Mutations in a minibinder against Branchiostoma POP5

The target was ribonuclease P/MRP protein subunit POP5 from Branchiostoma.

Target sequence: MVRFKHRYVLAELVFGNDLLVYNVTQRVVYAAVRDIIEQLHGGYGIGLFTPGMSVKYINEYTRMVMVRCRRENLKILASAIPFIKHLPDGKGGQFPCFLRTLHVGGSIKACQKWLVQHNRQVLPTLLLRCTSEEEKSRMRKSIFDSTIVKEEPWTEGKNDT

Starting binder: DDDDDDDIKKFLKIFLKMFKKFFESNDGKEFKKYLGSSSSSSISFVIKIMEEQFLIVLKIFKN

Predicted complex (target, then binder):
């Protein structure tokens, strides 16, 4: 089995108004990335970029996503992401949404470290939006659990191959 | 070096063209509504995000 080196792009989902109106999942983000690469580079390009490309993480509160690609595809992935203008809304339509790249890491562990620091910086701002102490507690727990997870968000290391 | 400069210029042209087309389209007008009621502050926010994205991509292309 040939091992490829990967890069991990951490990006924020940016949409104008409400945070949880649209159910954005890893699958939705993957489709948007695949679609924009196909639009920019064609079907041949997709055949080269799909191996090793995946969405490894998403958090609905921080709106952070992590996209993996092979190292040689990083320039194409990173330059394609700013051209994403919409995400599927789960009802056959689309809504306007950008992905804002914030960090590129060489390993999931490096990206998780960056995420912990990032979440600690943005948490106060997110808590200001909460209207009750119970809501604040739920948000802290959700963000803490996602950034303290010891393994990949989708148990890839257990039986993914 | 000079090959990377040409790639960067090409990326800039494509990125600026796409950015302009998006914000002139119906989707761009809809996106501005989502960002806020004031068109001036919505546009400023989007421009800042796009400048950040350009700098990050530029750094990736130089490495």
């Amino acid at each position: 089995m040939v091992r490829f080196k990967h890069r991990y792009v951490l990006a924020e989902l940016v949409f104008g108004n409400d945070l949880l109106v649209y159910n954005v999942t890893q699958r939705v983000v993957y489709a948007a990335v695949r679609d924009i690469i196909e639009q920019l580079h064609g079907g041949y390009g997709i055949g080269l970029f799909t191996p090793g490309m995946s969405v490894k993480y998403i958090n609905e509160y921080t709106r952070m996503v992590m996209v993996r690609c092979r190292r040689e595809n990083l320039k194409i992935l990173a330059s394609a992401i700013p051209f994403i203008k919409h995400l599927p809304d789960g009802k056959g339509g689309q809504f306007p949404c950008f992905l804002r790249t914030l960090h590129v890491g060489g390993s999931i562990k490096a990206c998780q470290k960056w995420l912990v620091q990032h979440n600690r910086q943005v948490l106060p701002t997110l808590l200001l939006r909460c209207t009750s102490e119970e809501e604040k507690s739920r948000m802290r727990k959700s963000i803490f659990d996602s950034t303290i997870v010891k393994e990949e968000p989708w148990t890839e290391g257990k039986n993914d191959t | 070096d000079d090959d990377d400069d040409d790639d960067i210029k090409k990326f800039l042209k494509i990125f600026l063209k796409m950015f302009k087309k998006f914000f002139e389209s119906n989707d761009g007008k809809e996106f501005k509504k989502y960002l806020g009621s004031s068109s001036s502050s919505s546009i400023s926010f989007v421009i800042k995000i796009m400048e950040e994205q350009f700098l990050i991509v530029l750094k990736i292309f130089k490495n």

All structures and outcomes here are computed predictions, and real binding may differ.

Design 1 changed binder Met18 to Phe, Asp27 to Glu, Phe31 to Met and Glu52 to Met. It was a loser for predicted binding and had no reliable pose. The original residues had met target Phe83, His86, Pro96 with Phe98, and Arg100, respectively. Losing the Phe31 ring or the Glu52 salt bridge may have mattered, but the starting binder remained the working design either way.

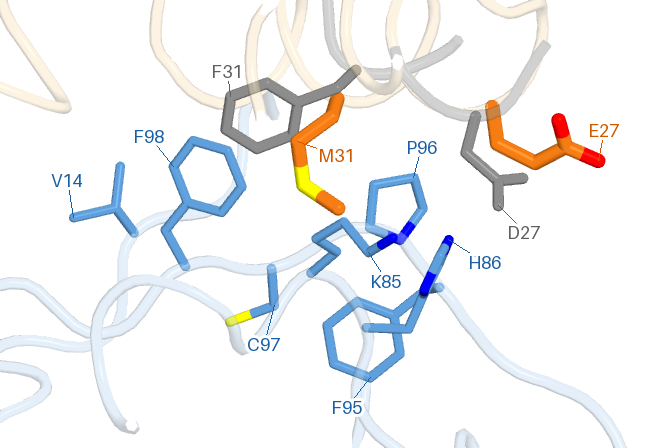
Binder Phe31 to Met and Asp27 to Glu near target His86, Pro96 and Phe98, with old side chains gray, new ones orange and target residues blue. Throughout, dashed lines are the polar contacts of just the one model drawn; the discussion ignores those that don't recur across predictions.

With Phe22 to Met and Gln53 to Glu, design 2 had lower predicted affinity and no dependable placement. Phe22 had rested on target Lys85 and Phe98, while Gln53 had hydrogen-bonded to target Thr101. Glutamate lacks glutamine's hydrogen-bond donor, a possible cause.

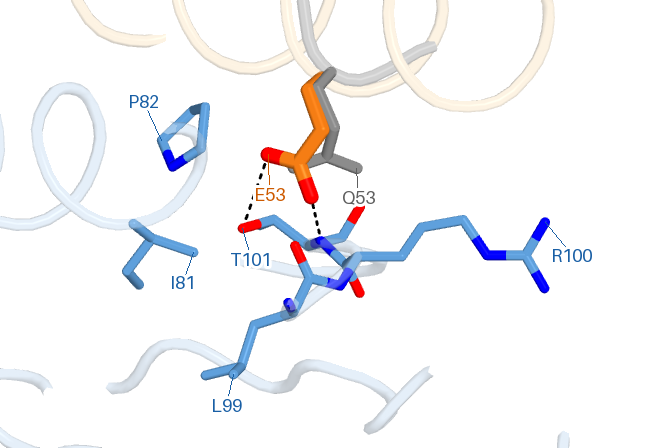
Gln53 to Glu near target Pro82, Arg100 and Thr101.

Design 3 made one mutation, Glu30 to Ala in helix 2, and predicted binding was about unchanged, though the pose was uncertain. Glu30 had only grazed target Pro96, so there was probably little to lose.

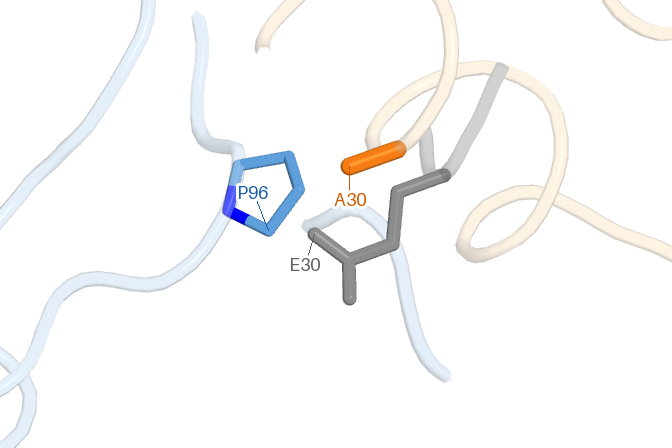
Glu30 to Ala near target Pro96.

Given Met18 to Trp and Glu52 to Gln in design 4, binding was expected to stay much the same. Trp18 extended the contact with target Phe83 to Lys85 and Phe98, while Gln52 exchanged the salt bridge to target Arg100 for a hydrogen bond. The effects may have cancelled, and neither mutation was kept.

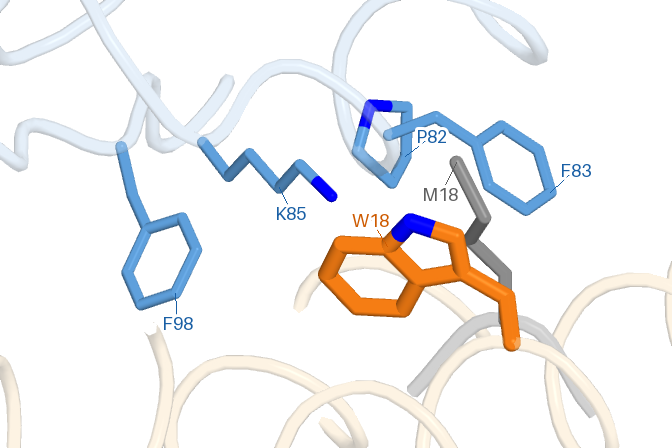
Met18 to Trp near target Phe83, Lys85 and Phe98.

Design 5, Glu30 to Leu, was neutral for predicted binding. Leucine sat against target Pro96, but as with alanine, nothing was gained overall, suggesting a peripheral position.

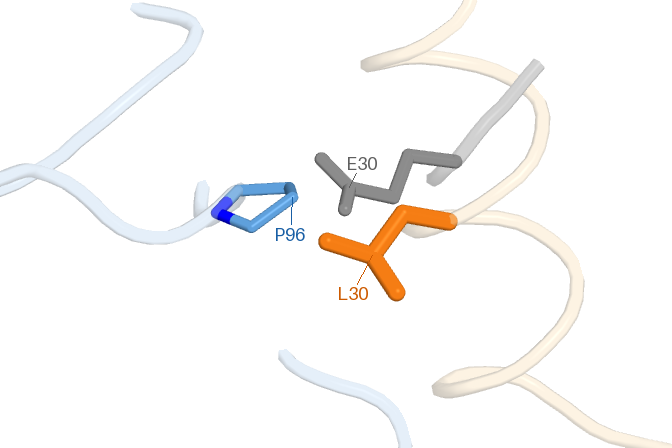
Glu30 to Leu near target Pro96.

Design 6 combined Ile14 to Lys, Phe22 to Tyr, Ser37 to Thr and Ile49 to Tyr. Its predicted affinity was far higher, and it became the working design. In helix 3, Ile49 had touched only target Arg100, whereas Tyr49 also reached Phe98 and hydrogen-bonded to the Leu99 backbone. A ring with a polar tip plausibly suited this strand, though no mutation was tested alone. Lys14 and Tyr22 kept their predecessors' partners, and loop residue Thr37 made no lasting contact.

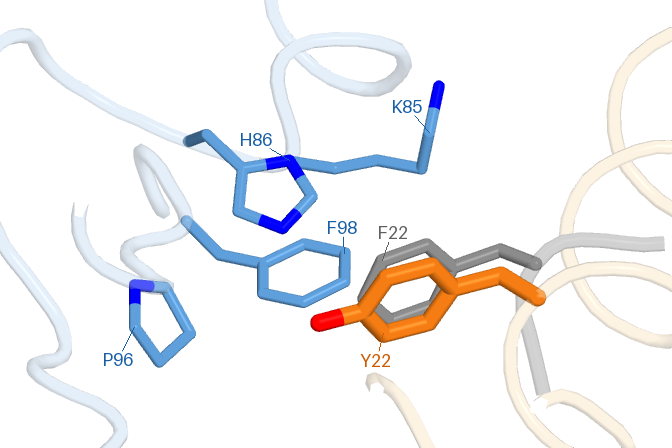
Phe22 to Tyr near target Lys85 and Phe98.

For design 7, Phe61 to Leu, the prediction was weaker binding than the working design. Near the end of helix 3, the ring had spanned target Lys75 and Ser79, but leucine reached only Lys75, and binder Asp4 lost its salt bridge to that lysine. The smaller side chain apparently covered this target helix less well.

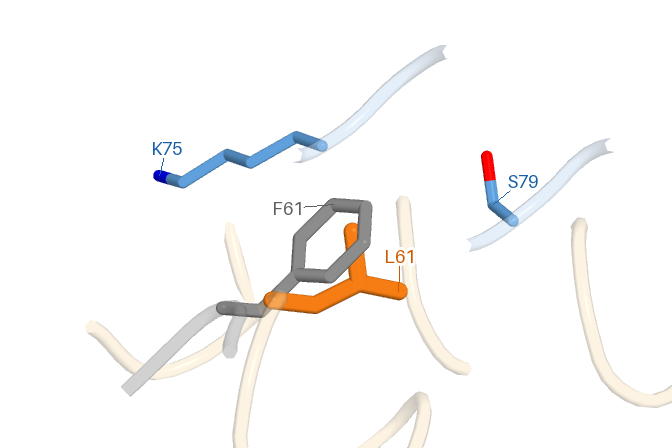
Phe61 to Leu near target Lys75 and Ser79.

Given Glu30 to Leu, Phe31 to Met, Leu35 to Tyr and Ile60 to Phe, design 8 was expected to bind far less well, and its pose was unresolved. Phe31 had covered target Phe15, Gly16, Pro96 and Phe98, and Ile60 had fitted against target Leu74 and Lys75. Leu30 had been harmless earlier, so removing one ring or crowding in another seemed likelier causes.

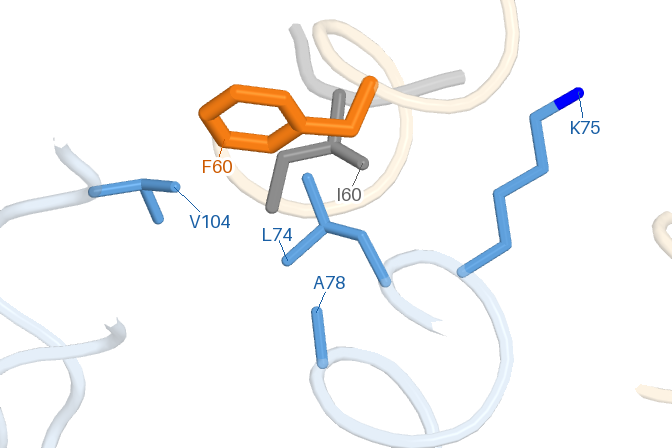
Ile60 to Phe near target Leu74, Lys75 and Ala78.

Design 9 changed Phe19 to Trp and Phe23 to Met in helix 1 and lost ground in predicted binding. Trp19 leaned more firmly on target Phe98 and hydrogen-bonded to the Pro82 backbone. However, Met23 gave up its Phe98 contact and binder Tyr49 lost its bond to target Leu99, which may have outweighed those gains.

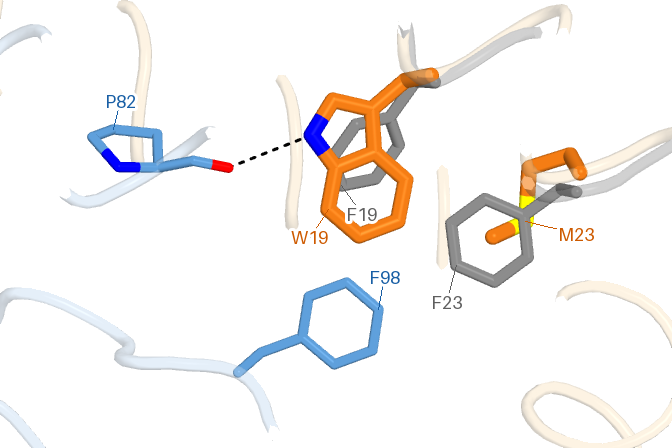
Phe19 to Trp and Phe23 to Met near target Pro82 and Phe98.

Design 10 carried Tyr22 to His, Tyr34 to Leu, Gln53 to Tyr and Ile56 to Val. Predicted affinity was far lower, with no trustworthy pose. Gln53 and Ile56 had both met target Thr101, so a bulky ring beside a shortened neighbor may have spoiled that fit, though the other mutations could have contributed.

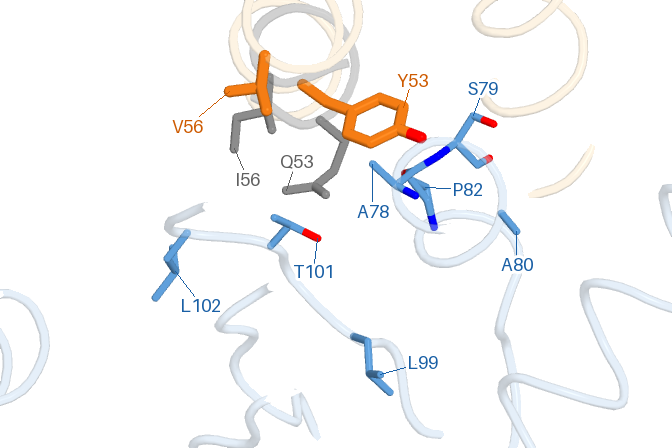
Gln53 to Tyr and Ile56 to Val near target Pro82 and Thr101.

The mutations in design 11, Leu35 to Lys and Ile60 to Val, weakened predicted binding. Position 35 had no stable contact before or after, and Val60 still met target Leu74 and Lys75, adding Ala78. The cost may have arisen in helix 1, where Asp4 lost its salt bridge and Phe11 left target Pro82 and Phe83.

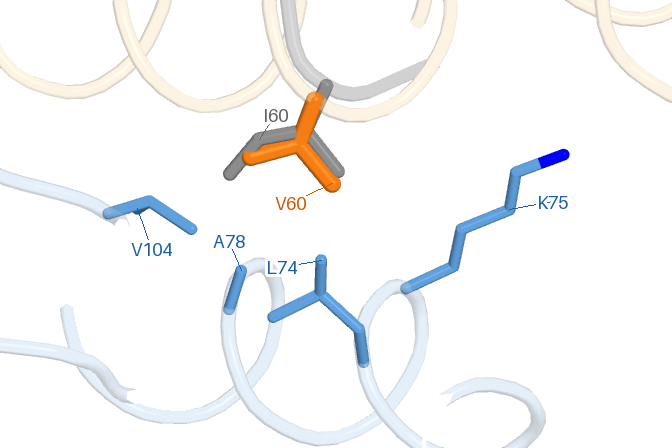
Ile60 to Val near target Leu74, Lys75 and Ala78.

Given Tyr22 to Arg and Tyr34 to Leu in design 12, diminished binding was expected. The binder shifted, with Arg22 leaving target Lys85 to hydrogen-bond to the Pro82 and Ile84 backbones, and Leu34 moving from target Gly16 and Asn17 to Phe15 and Phe98. The new bonds apparently did not repay the loss of the same Asp4 and Phe11 contacts as in design 11.

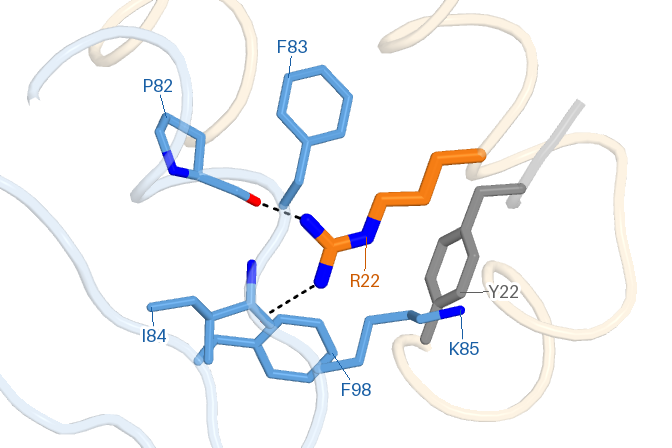
Tyr22 to Arg near target Pro82, Ile84 and Lys85, with the old binder overlaid on the new pose.

Design 13, Phe23 to Met with Tyr49 to Leu, was a heavy loser for predicted binding. Both positions lost target Phe98, and Leu49 kept only Arg100, having no hydroxyl for the Leu99 backbone. Met23 had accompanied a smaller decline in design 9, which pointed toward the tyrosine ring without isolating it.

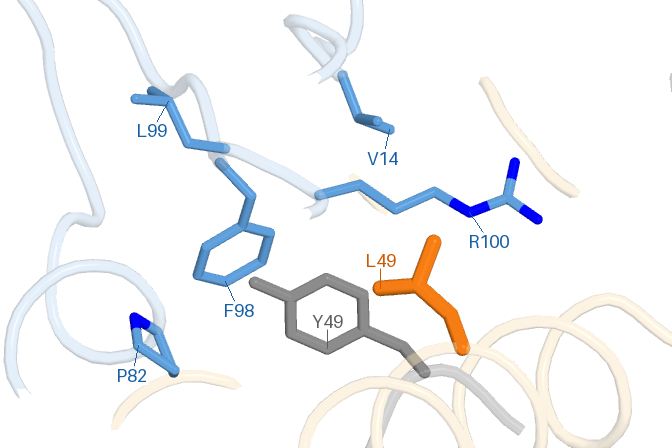
Tyr49 to Leu near target Phe98, Leu99 and Arg100.

With only Gln53 to Trp, design 14 had far lower predicted affinity and could not be placed with confidence. Glutamine had nestled among target Pro82, Arg100 and Thr101, bonding to the Thr101 backbone. Together with the glutamate and tyrosine designs, this suggested a site needing a slim, neutral, polar side chain.

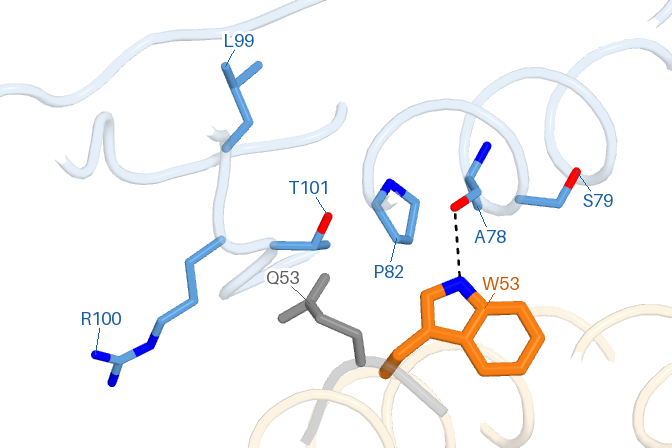
Gln53 to Trp near target Pro82, Arg100 and Thr101.

For design 15, Phe15 to Leu with Tyr34 to Gln, the prediction was improved binding, and it became the working design. Leu15 retained target Pro82 and Phe83, while Gln34 kept target Gly16 but released Asn17. Binder Tyr49 gained packing against target Pro82 and Leu99, so the smaller side chains perhaps let helix 3 settle closer.

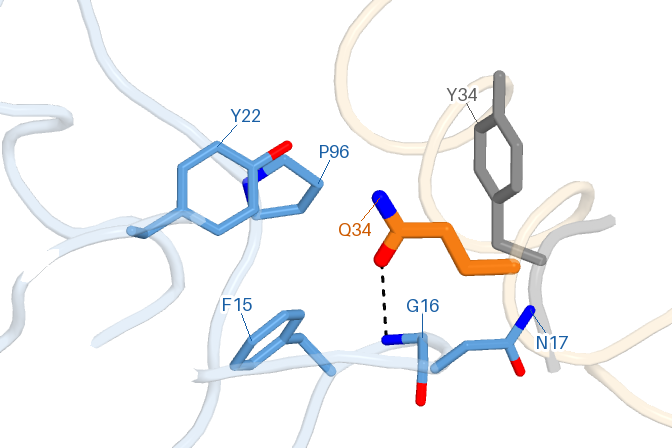
Tyr34 to Gln near target Gly16 and Asn17.

Given Leu15 to Lys, Phe19 to Leu, Tyr22 to Arg and Phe31 to Glu, design 16 was expected to bind far more weakly, and no clear pose emerged. Leu15 had lain on target Pro82 and Phe83, and all three rings on target Phe98. Three new charges probably suited this largely nonpolar surface poorly.

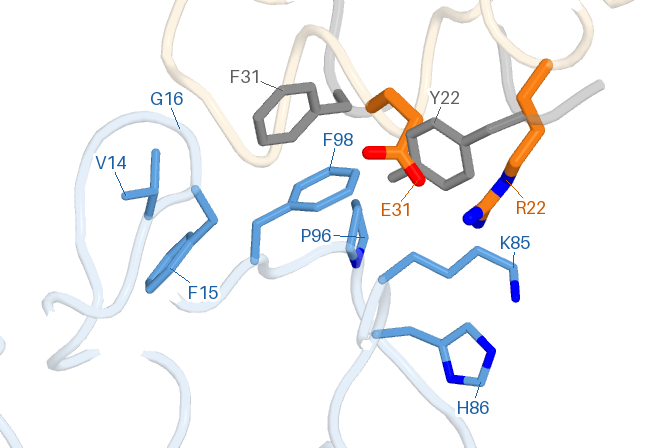
Phe31 to Glu and Tyr22 to Arg near target Lys85, Pro96 and Phe98.

Design 17, Met50 to Lys in helix 3, was a major setback for predicted binding and left the pose in doubt. Met50 had no persistent target contact in the working design, so contacts did not explain this. A charge there may have disturbed the binder's own core.

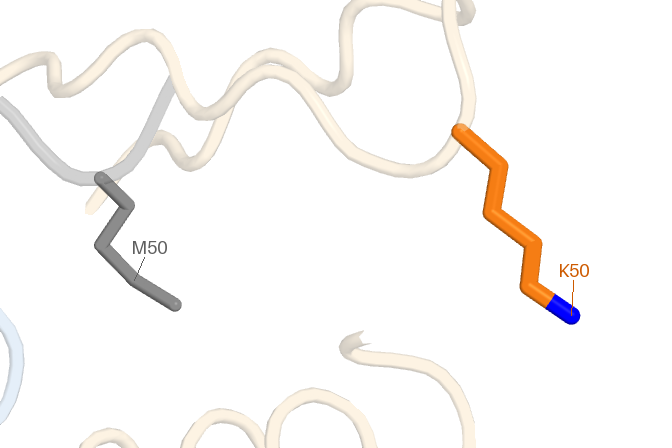
Met50 to Lys, overlaid on the earlier pose.

With Ser42 to Ala, design 18 had higher predicted affinity and became the working design. Neither residue held a target contact, but alanine favors helices and may have steadied the start of helix 3. Elsewhere, binder Asp27 gained a hydrogen bond to target Gln94, and binder Gln34 a backbone one with Asn17.

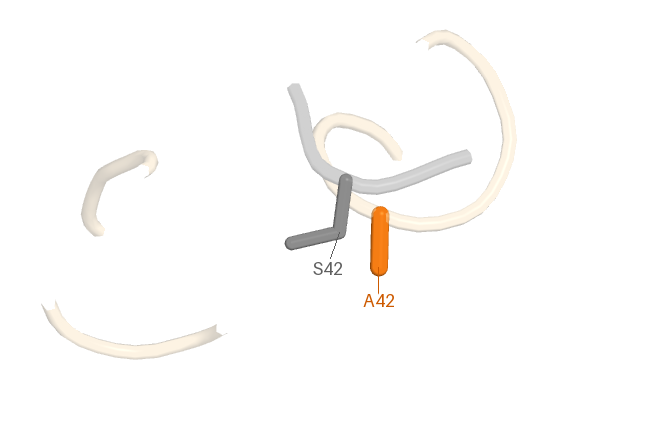
Ser42 to Ala in the binder.

Design 19 made Lys14 to Glu, Phe19 to Ser, Glu30 to Lys and Phe61 to Asp. Predicted binding was greatly weakened, with no credible pose. Phe19 had covered target Phe98, and Phe61 target Lys75 and Ser79. Replacing both rings with small polar groups was a plausible cause, though the two charge reversals could also have counted.

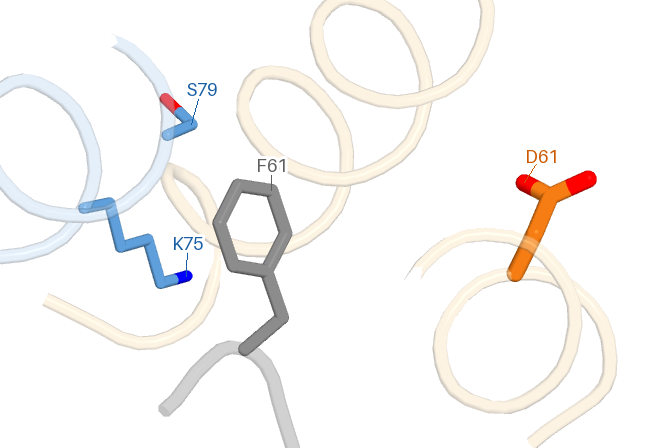
Phe61 to Asp near target Lys75 and Ser79.

Design 18 was the best overall, with a confidently modelled interface and far better predicted binding than the start. It carried Ile14 to Lys, Phe15 to Leu, Phe22 to Tyr, Tyr34 to Gln, Ser37 to Thr, Ser42 to Ala and Ile49 to Tyr.

Final binder: DDDDDDDIKKFLKKLLKMFKKYFESNDGKEFKKQLGTSSSSAISFVIKYMEEQFLIVLKIFKN

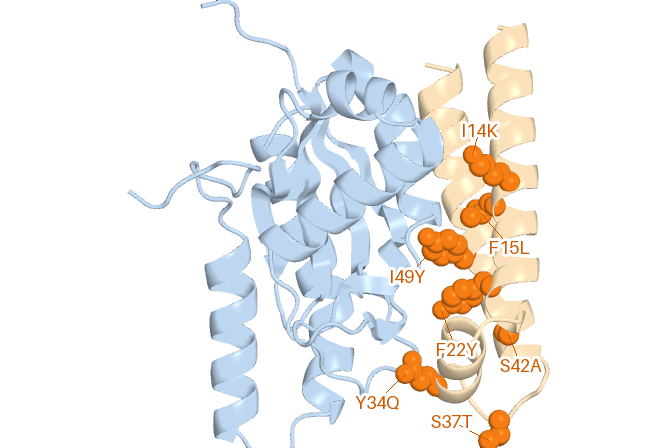
The final complex, with the target pale blue, the binder pale orange and side chains that differ from the start as orange spheres.

The predictions favored nonpolar cover for target Pro82 and Phe83 from binder Phe11, Leu15 and Met18, and rings around target Phe98 at binder positions 19, 22, 31, 45 and 49. Along the target's Leu99 to Thr101 strand, they favored Tyr49 and Gln53 for backbone hydrogen bonds, with Glu52 paired to Arg100. The target's Leu74 to Ser79 helix suited binder Ile60 and Phe61, with Asp4 opposite Lys75. Away from the target, Ala42 and Met50 were preferred, while position 30 tolerated change. The changes to avoid were bulk at 53, a smaller side chain at 61, lysine at 50 and, on the evidence of combined mutations only, leucine at 49 or charges replacing the nonpolar contacts.